# Mutating a minibinder against bacterial enoyl-CoA hydratase

Target, bacterial enoyl-CoA hydratase: MKQYTTIKLTEQDAIANVNLLWPDSSRLNLVLLSELIELMDYLEDESACTLIVFQGLSTQQQSLNPTPPDIDHCSKWEKFLVRLERLAGASIACINGFCTRFHFQLALACDYRVATTRSVFQAPEVKEGYLPGMSVFRLAKYTGIGHARRLLFTGAQWSAAEAAGFGIVDRQCEATTFEKAIQESQEALMPIHPKVLQNTRRLLNESFATSYEDAIGHFLAVQNLCLGKLPQ

Starting binder: SAELERIEEHRRAVRGSDDPRIERFLYAIEYMFESLAENPPSEELARLFVNDVRRKGGRFPDNENVRSASRIFLERFGN

Co-folded model of the target and the binder:
């Protein structure tokens, strides 16, 4: 088992449960970043898991004294998020509380978000004088540019219901049924072949910037392999 | 195959480096190689893959990993 100080990793039934020990969503320190990078190395190269479930992406209270990030840590963070979006397995973000700042940025990079009805989402960085990471590239794909501008430029807090209405939260639940909602979400995503998911996600995420003509060859190559493996 | 493993090594060598279009190209060529080797399609589709590799590989004339991976692919499947 991999040894971490900021991450509790448990693996069962092809599911990697990743519990982040990360109580301050404004704090992006080198130990956490190093361990997230080591986790991606492990999941890419050694793990047999096809589903990754993140917890520790919310807090019960907001930080009163947020710490602005170091630019070198921002660079490593963005590379981590891109690696997550390229992983062969599906990713689920589980949210029960305040999901803000770097917690929110990670949640937006996941494939699927389960949130309790009491949960609150916010990206306050613009009002504080800096950028909310490359979440600007992800957020508008979920909400459209108008909602994204309003949320980022006002620093507004979203309820879980609002986040669902804008296309961010995929499953809402009560706190008392949180574990059941997570399990049902795992069951919904688990049948997807990891290579099918990985390539569908890549084409979907890149469709805003990559021409159809440049993407079609990649699609056809993967599709030919997938169809070749289907039962006759 | 040994050829596919060499292409994969070239893709890994450029992970997180210079131009993200280079990693993207090597990612796609790896699948095109596997596709042609393991589930040979119609001649028309195979020709589409070969032409795509030639066109896109030509975008990075000074990149050693692109040149090497393209050469491996085209020696196996090019005319």
């Amino acid at each position: 088992m991999k040894q971490y100080t900021t991450i509790k990793l448990t693996e069962q039934d092809a599911i990697a449960n990743v519990n982040l020990l990360w109580p301050d969503s404004s704090r992006l320190n080198l130990v956490l970043l190093s361990e997230l990078i080591e986790l991606m190395d492990y999941l890419e190269d050694e793990s047999a898991c096809t589903l990754i479930v993140f917890q520790g992406l919310s807090t019960q209270q907001q930080s009163l004294n947020p710490t602005p990030p170091d630019i070198d840590h921002c660079s490593k963070w963005e590379k981590f998020l891109v690696r997550l979006e390229r992983l062969a397995g599906a990713s689920i973000a589980c949210i029960n509380g305040f999901c803000t700042r770097f917690h929110f940025q990670l949640a937006l990079a996941c494939d699927y978000r389960v949130a309790t009805t009491r949960s609150v989402f916010q990206a306050p960085e613009v009002k504080e004088g800096y950028l909310p990471g490359m979440s600007v590239f992800r957020l508008a794909k979920y909400t459209g540019i108008g909602h994204a501008r309003r949320l980022l430029f006002t620093g507004a807090q979203w309820s879980a219901a609002e986040a669902a209405g804008f296309g961010i939260v995929d499953r809402q639940c009560e706190a008392t049924t949180f574990e059941k909602a997570i399990q049902e979400s795992q069951e919904a995503l688990m049948p997807i072949h990891p290579k099918v998911l990985q390539n569908t996600r890549r084409l979907l995420n890149e469709s805003f910037a990559t021409s159809y003509e440049d993407a079609i060859g990649h699609f056809l190559a993967v599709q030919n392999l997938c169809l070749g493996k289907l039962p006759q | 195959s040994a050829e596919l493993e060499r292409i994969e090594e070239h893709r890994r060598a450029v992970r997180g480096s210079d131009d993200p279009r280079i990693e993207r190209f090597l990612y796609a060529i790896e699948y095109m190689f596997e596709s042609l080797a393991e589930n040979p399609p119609s001649e028309e589709l195979a020709r589409l893959f070969v032409n795509d590799v030639r066109r896109k590989g030509g975008r990075f004339p000074d990149n050693e990993n692109v040149r090497s991976a393209s050469r491996i692919f085209l020696e196996r499947f090019g005319n």

The structures and binding effects described here may be plausible, but all were computed and none was measured.

## R24K + N39R + F49M

R24K + N39R + F49M gave a much poorer predicted binder than the starting design, which remained the reference. Arg24, on binder helix 2, had formed a salt bridge with target Glu206 and a hydrogen bond with His218, whereas lysine held neither. In the following loop, Arg39 kept only part of asparagine's hydrogen bonding to target Asn224, and on helix 3, Met49 lost phenylalanine's contact with target Ala221. Any of these losses could have mattered.

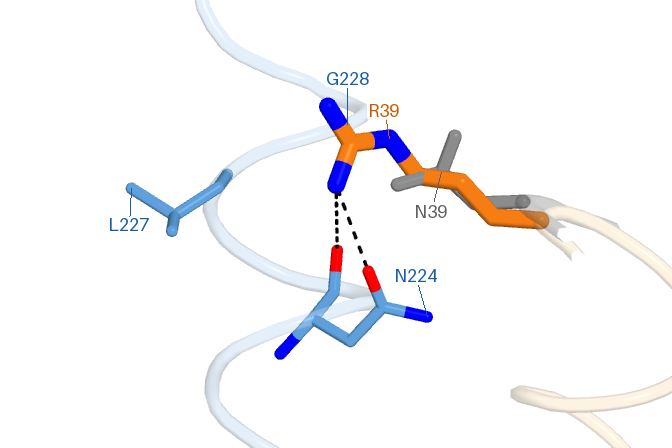
N39R near target Asn224, Leu227 and Gly228, with the old side chain gray, the new one orange and target residues blue. Each close-up shows one of several predicted models, with close polar atoms joined by dashes; only those that persist from model to model count as bonds in the text.

## Y31L + L45T + G58A

Predicted binding was essentially unchanged by Y31L + L45T + G58A, and the reference stood. Tyr31 on helix 2 had hydrogen-bonded to target Asn199 and rested against Val222 and Leu225, a surface leucine only grazed. On helix 3, Thr45 gave up target Leu220, while position 58 made no lasting contact either way. Neither Tyr31 nor Leu45 appeared indispensable.

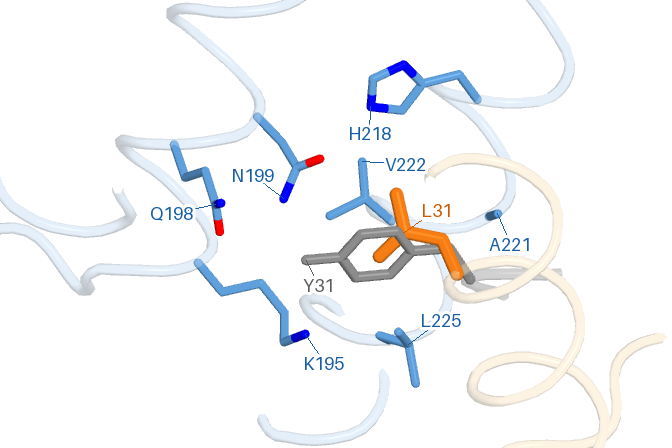
Y31L among target Lys195, Gln198, Asn199, His218, Ala221, Val222 and Leu225.

## F73V

F73V made a far poorer predicted binder, which could not be placed reliably on the target. Phe73, on helix 4, had no persistent target contact, so the interface offered no explanation. The large ring may have supported the binder's own fold.

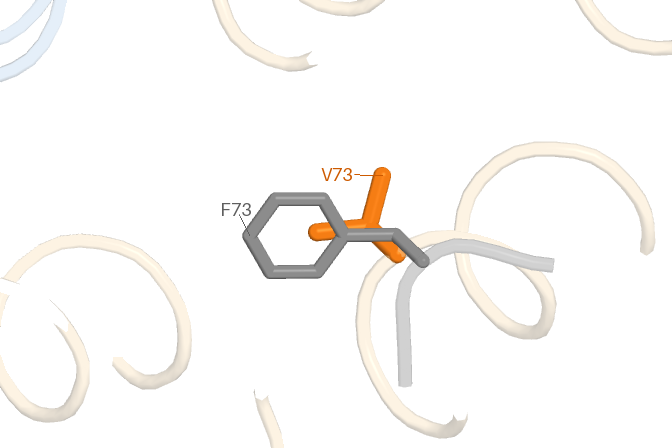
F73V, with no target residue near enough to show.

## M32R

With M32R, the design was a poorer predicted binder. Met32 on helix 2 had lain against target Gly217 and Ala221, which arginine merely brushed. This small, nonpolar patch probably offered little to a charged group. Binder Glu23 also lost its salt bridge to target Arg202, although new bridges formed elsewhere.

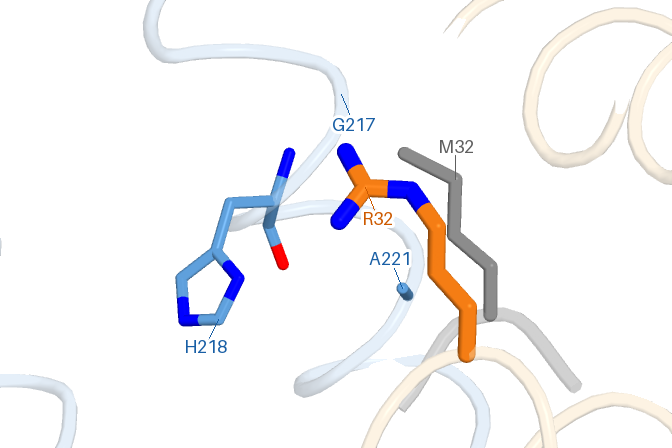
M32R beside target Gly217, His218 and Ala221.

## R15M + R24H + M32Q

A much poorer predicted binder came from R15M + R24H + M32Q. On helix 1, neutral Met15 could not replace arginine's salt bridge to target Glu44. His24 hydrogen-bonded to target Glu206 but lost the charge pairing, and Gln32 retained target Ala221 while releasing Gly217. Weaker charge complementarity was a plausible cause, though no mutation was isolated.

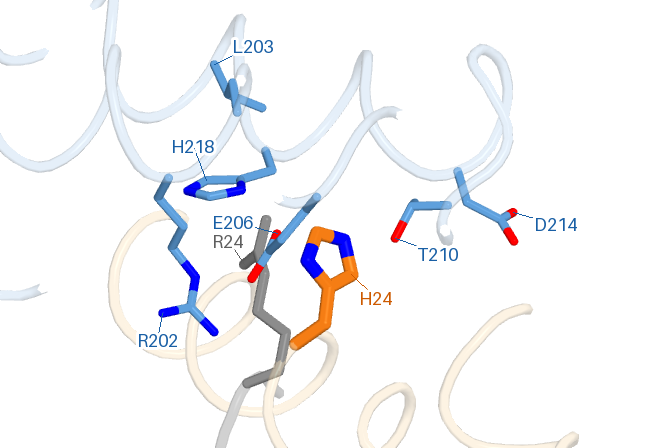
R24H with target Arg202, Leu203, Glu206, Thr210, Asp214 and His218.

## M32Y + L45T + F49W

M32Y + L45T + F49W yielded a far poorer predicted binder, with no trustworthy model of the complex. The original side chains had together covered target Gly217, Leu220 and Ala221. Enlarging both 32 and 49 may have crowded this patch, but there were no reliable new contacts to check that against.

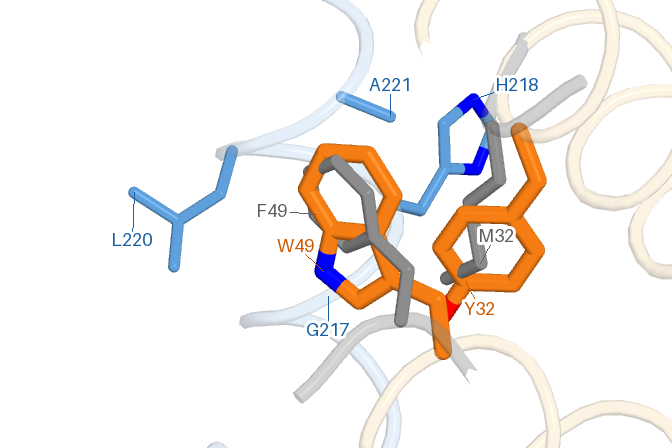
F49W and M32Y with target Gly217, His218, Leu220 and Ala221.

## M32T + R55Y + K56H

The design carrying M32T + R55Y + K56H was a poorer predicted binder. The shorter Thr32 reached target Ala221 but no longer Gly217. On helix 3, Tyr55 surrendered arginine's salt bridge to target Asp214, while His56 preserved lysine's contacts with that aspartate. The losses pointed toward positions 32 and 55 without distinguishing them.

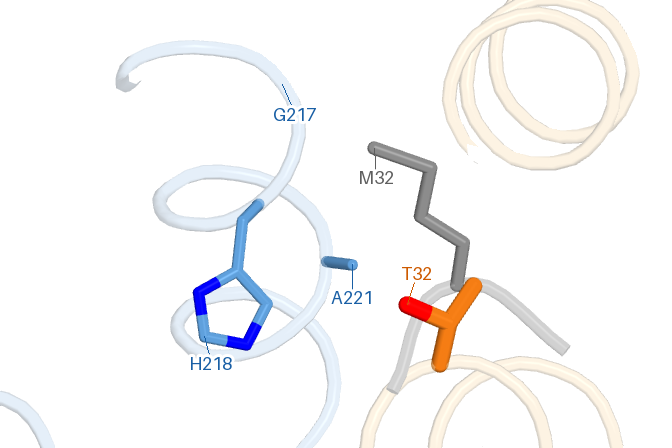
M32T beside target Gly217, His218 and Ala221.

## Y27M + E38D + R59D

Combining Y27M + E38D + R59D produced a poorer predicted binder. Tyr27 on helix 2 had hydrogen-bonded to target Asn199 and leaned against Arg202 and His218; methionine, with neither ring nor hydroxyl, met only Gln198. Binder Asp38 lost a marginal contact with target Leu225. On helix 3, Asp59 forfeited the salt bridge to target Asp214, as expected of a charge reversal.

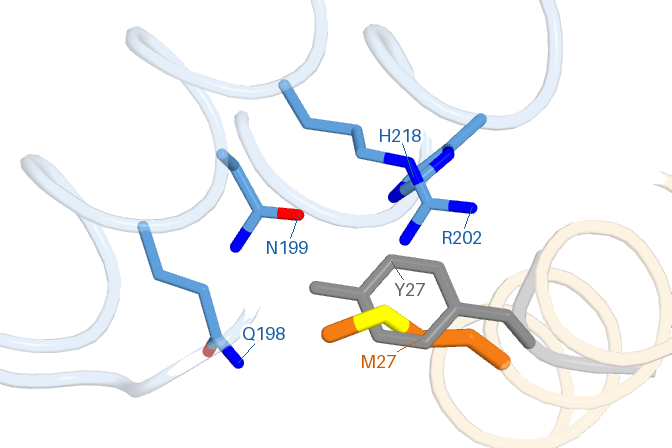
Y27M near target Gln198, Asn199, Arg202 and His218.

## S35N

S35N resulted in a much poorer predicted binder that found no convincing binding position. Ser35 on helix 2 had nestled against target Ala221 and Leu225, hydrogen-bonding to the Ala221 backbone and to Asn224. So close an approach probably left no room for asparagine's larger amide.

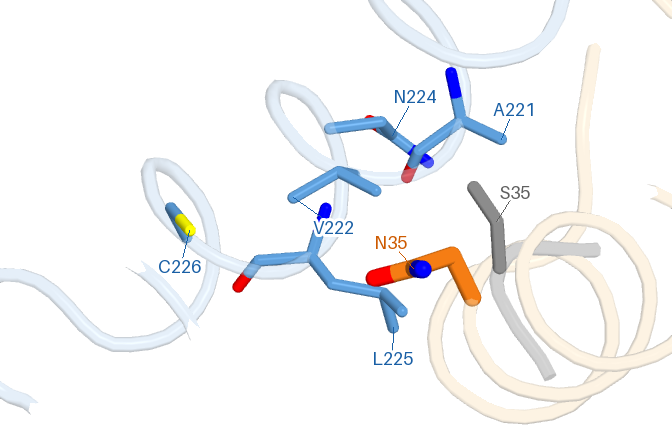
S35N overlaid on the reference pose, with target Ala221, Val222, Asn224, Leu225 and Cys226.

## S70T

After S70T, the design was a far poorer predicted binder, and its placement was uncertain. Ser70 on helix 4 had made no stable target contact, leaving the result unexplained by the interface. Threonine's branch might have disturbed the helix or its packing within the binder.

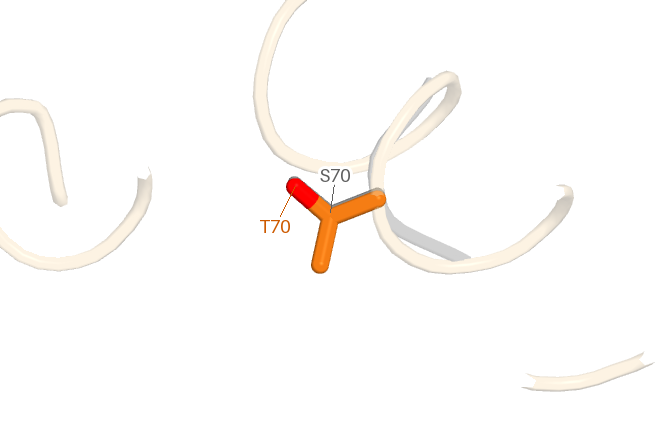
S70T overlaid on the reference pose, with no target residue close enough to draw.

## Y31Q

Y31Q gave a better predicted binder and became the reference. Glutamine exchanged tyrosine's hydrogen bond to target Asn199 for one to Lys195, kept Val222, and contacted His218 in place of Leu225. A slimmer, flexible amide seemed to suit this partly polar site. Farther away, binder Arg11 and Asp18 gained salt bridges to target Glu44 and Lys79, though both had also appeared in poorer designs. Binder Arg24 let go of target His218, suggesting that contact was dispensable.

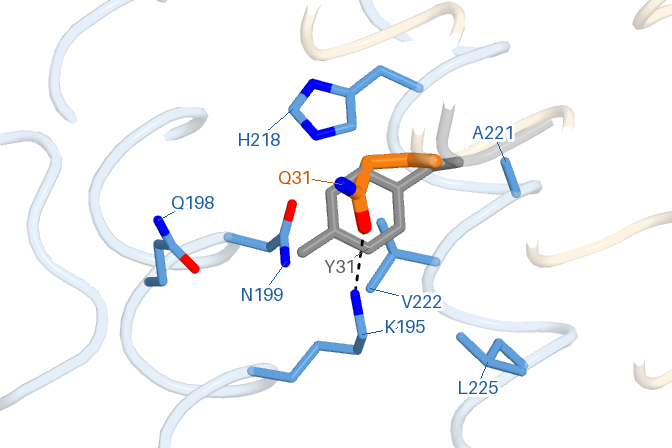
Y31Q among target Lys195, Gln198, Asn199, His218, Ala221, Val222 and Leu225.

## L45E

Adding L45E to the Y31Q reference made a much poorer predicted binder, without a dependable pose. Leu45 had formed a hydrophobic contact with target Leu220. Since threonine had been tolerated in one combination, the likelier problem was putting a charge in a nonpolar setting, more than losing leucine itself.

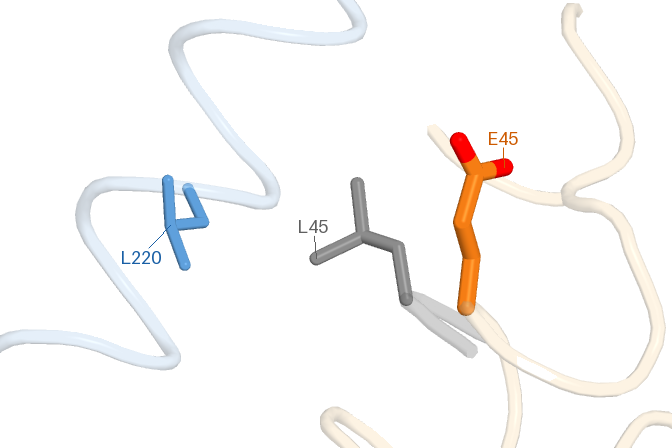
L45E next to target Leu220.

## K56L

A better predicted binder emerged with K56L, which joined Y31Q in the reference. Leucine lost lysine's hydrogen bond to the backbone of target Asp214 but still sat against that residue. Binder Ser35 gained contact with target Leu225, and binder Phe49 with target Gly217. A compact, nonpolar side chain may have helped helix 3 settle.

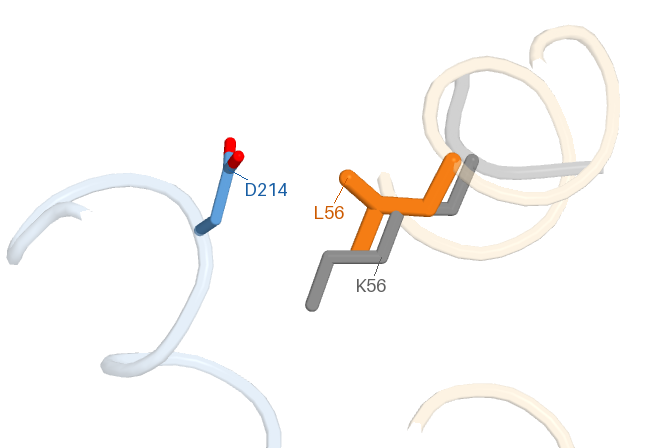
K56L next to target Asp214.

## L56F

L56F was neither a better nor a poorer predicted binder, so the reference kept leucine. The ring only skimmed target Asp214, which suggested that close packing from this position was not critical.

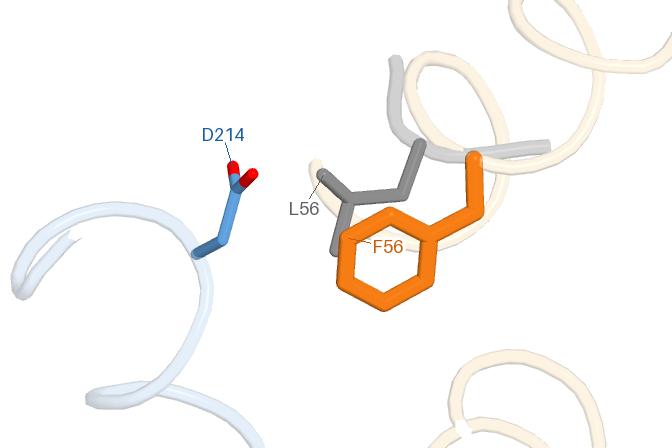
L56F next to target Asp214.

## A28V + I29L + M32Y

A28V + I29L + M32Y, all on helix 2, produced a better predicted binder and were carried forward. Val28 maintained alanine's contact with target His218, and position 29 remained outside the interface. Tyr32 covered target Gly217 and Ala221 as methionine had, but also lay against His218 and hydrogen-bonded to its backbone. Binder Arg24 traded a hydrogen bond to target Thr210 for one to the Asp214 backbone.

Tyrosine offered the most visible explanation, but it was never tested alone. It had also featured in a far poorer design with L45T + F49W, so its value probably depended on its neighbours.

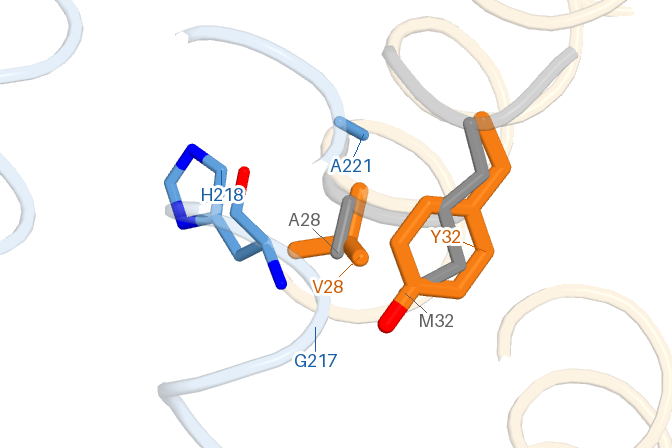
M32Y and A28V beside target Gly217, His218 and Ala221.

## Y27Q + Q31N + E34V

With Y27Q + Q31N + E34V, the design was a much poorer predicted binder, and the reference was retained. Gln27 lost tyrosine's hydrogen bonds to target Gln198 and Asn199, along with its packing against Arg202 and His218. Asn31 bonded to target Asn199 and His218 instead of Lys195, while Val34 kept target Leu225 but lost glutamate's salt bridge to Lys195. Removing the ring and abandoning that lysine could both have contributed.

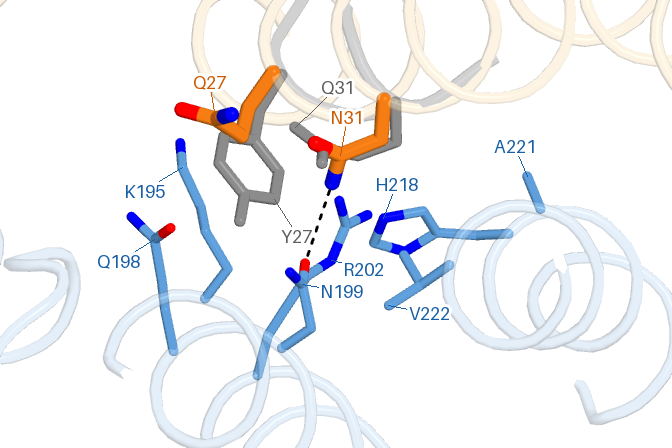
Q31N and Y27Q among target Lys195, Gln198, Asn199, Arg202, His218, Ala221 and Val222.

## A28V + I29L + Y31Q + M32Y + K56L

The best design overall combined these five mutations and was a far better predicted binder than the start.

Its sequence: SAELERIEEHRRAVRGSDDPRIERFLYVLEQYFESLAENPPSEELARLFVNDVRRLGGRFPDNENVRSASRIFLERFGN

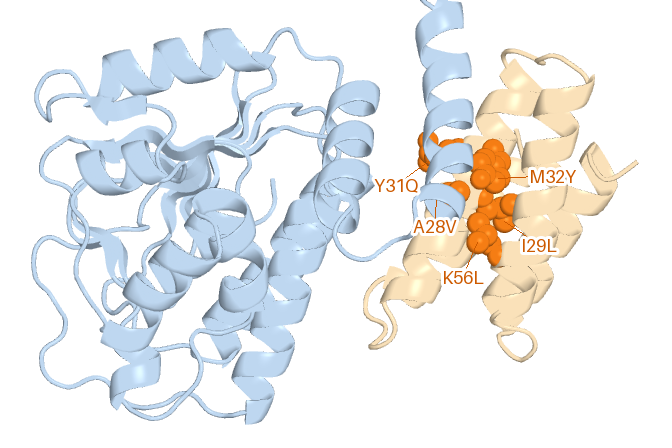
The final complex, with the target pale blue, the binder pale orange and side chains that differ from the start as orange spheres.

## What the predictions favored

The predictions favored an interface carried by binder helix 2: an aromatic, hydrogen-bonding Tyr27, a polar Gln31 long enough to reach target Lys195, and a small Ser35 against the target backbone. Tyr32, accompanied by Val28 and Leu29, suited the target's Gly217, His218 and Ala221 patch. Alongside, binder Asn39 hydrogen-bonded to target Asn224, nonpolar Leu45 and Phe49 covered target Leu220, and position 56 did well with leucine or phenylalanine.

Complementary charges surrounded this centre in the preferred model. Binder Arg11 and Arg15 paired with target Glu44, and binder Arg55 and Arg59 with target Asp214. Binder Glu23, Arg24 and Glu34 paired respectively with target Arg202, Glu206 and Lys195. None of these pairs was tested alone.

The predictions disfavored arginine at binder position 32, glutamate at 45, the bulkier asparagine at 35, and combinations that removed Tyr27 or the bridging arginines. They also favored leaving Ser70 and Phe73 on helix 4 intact, although neither held the target directly.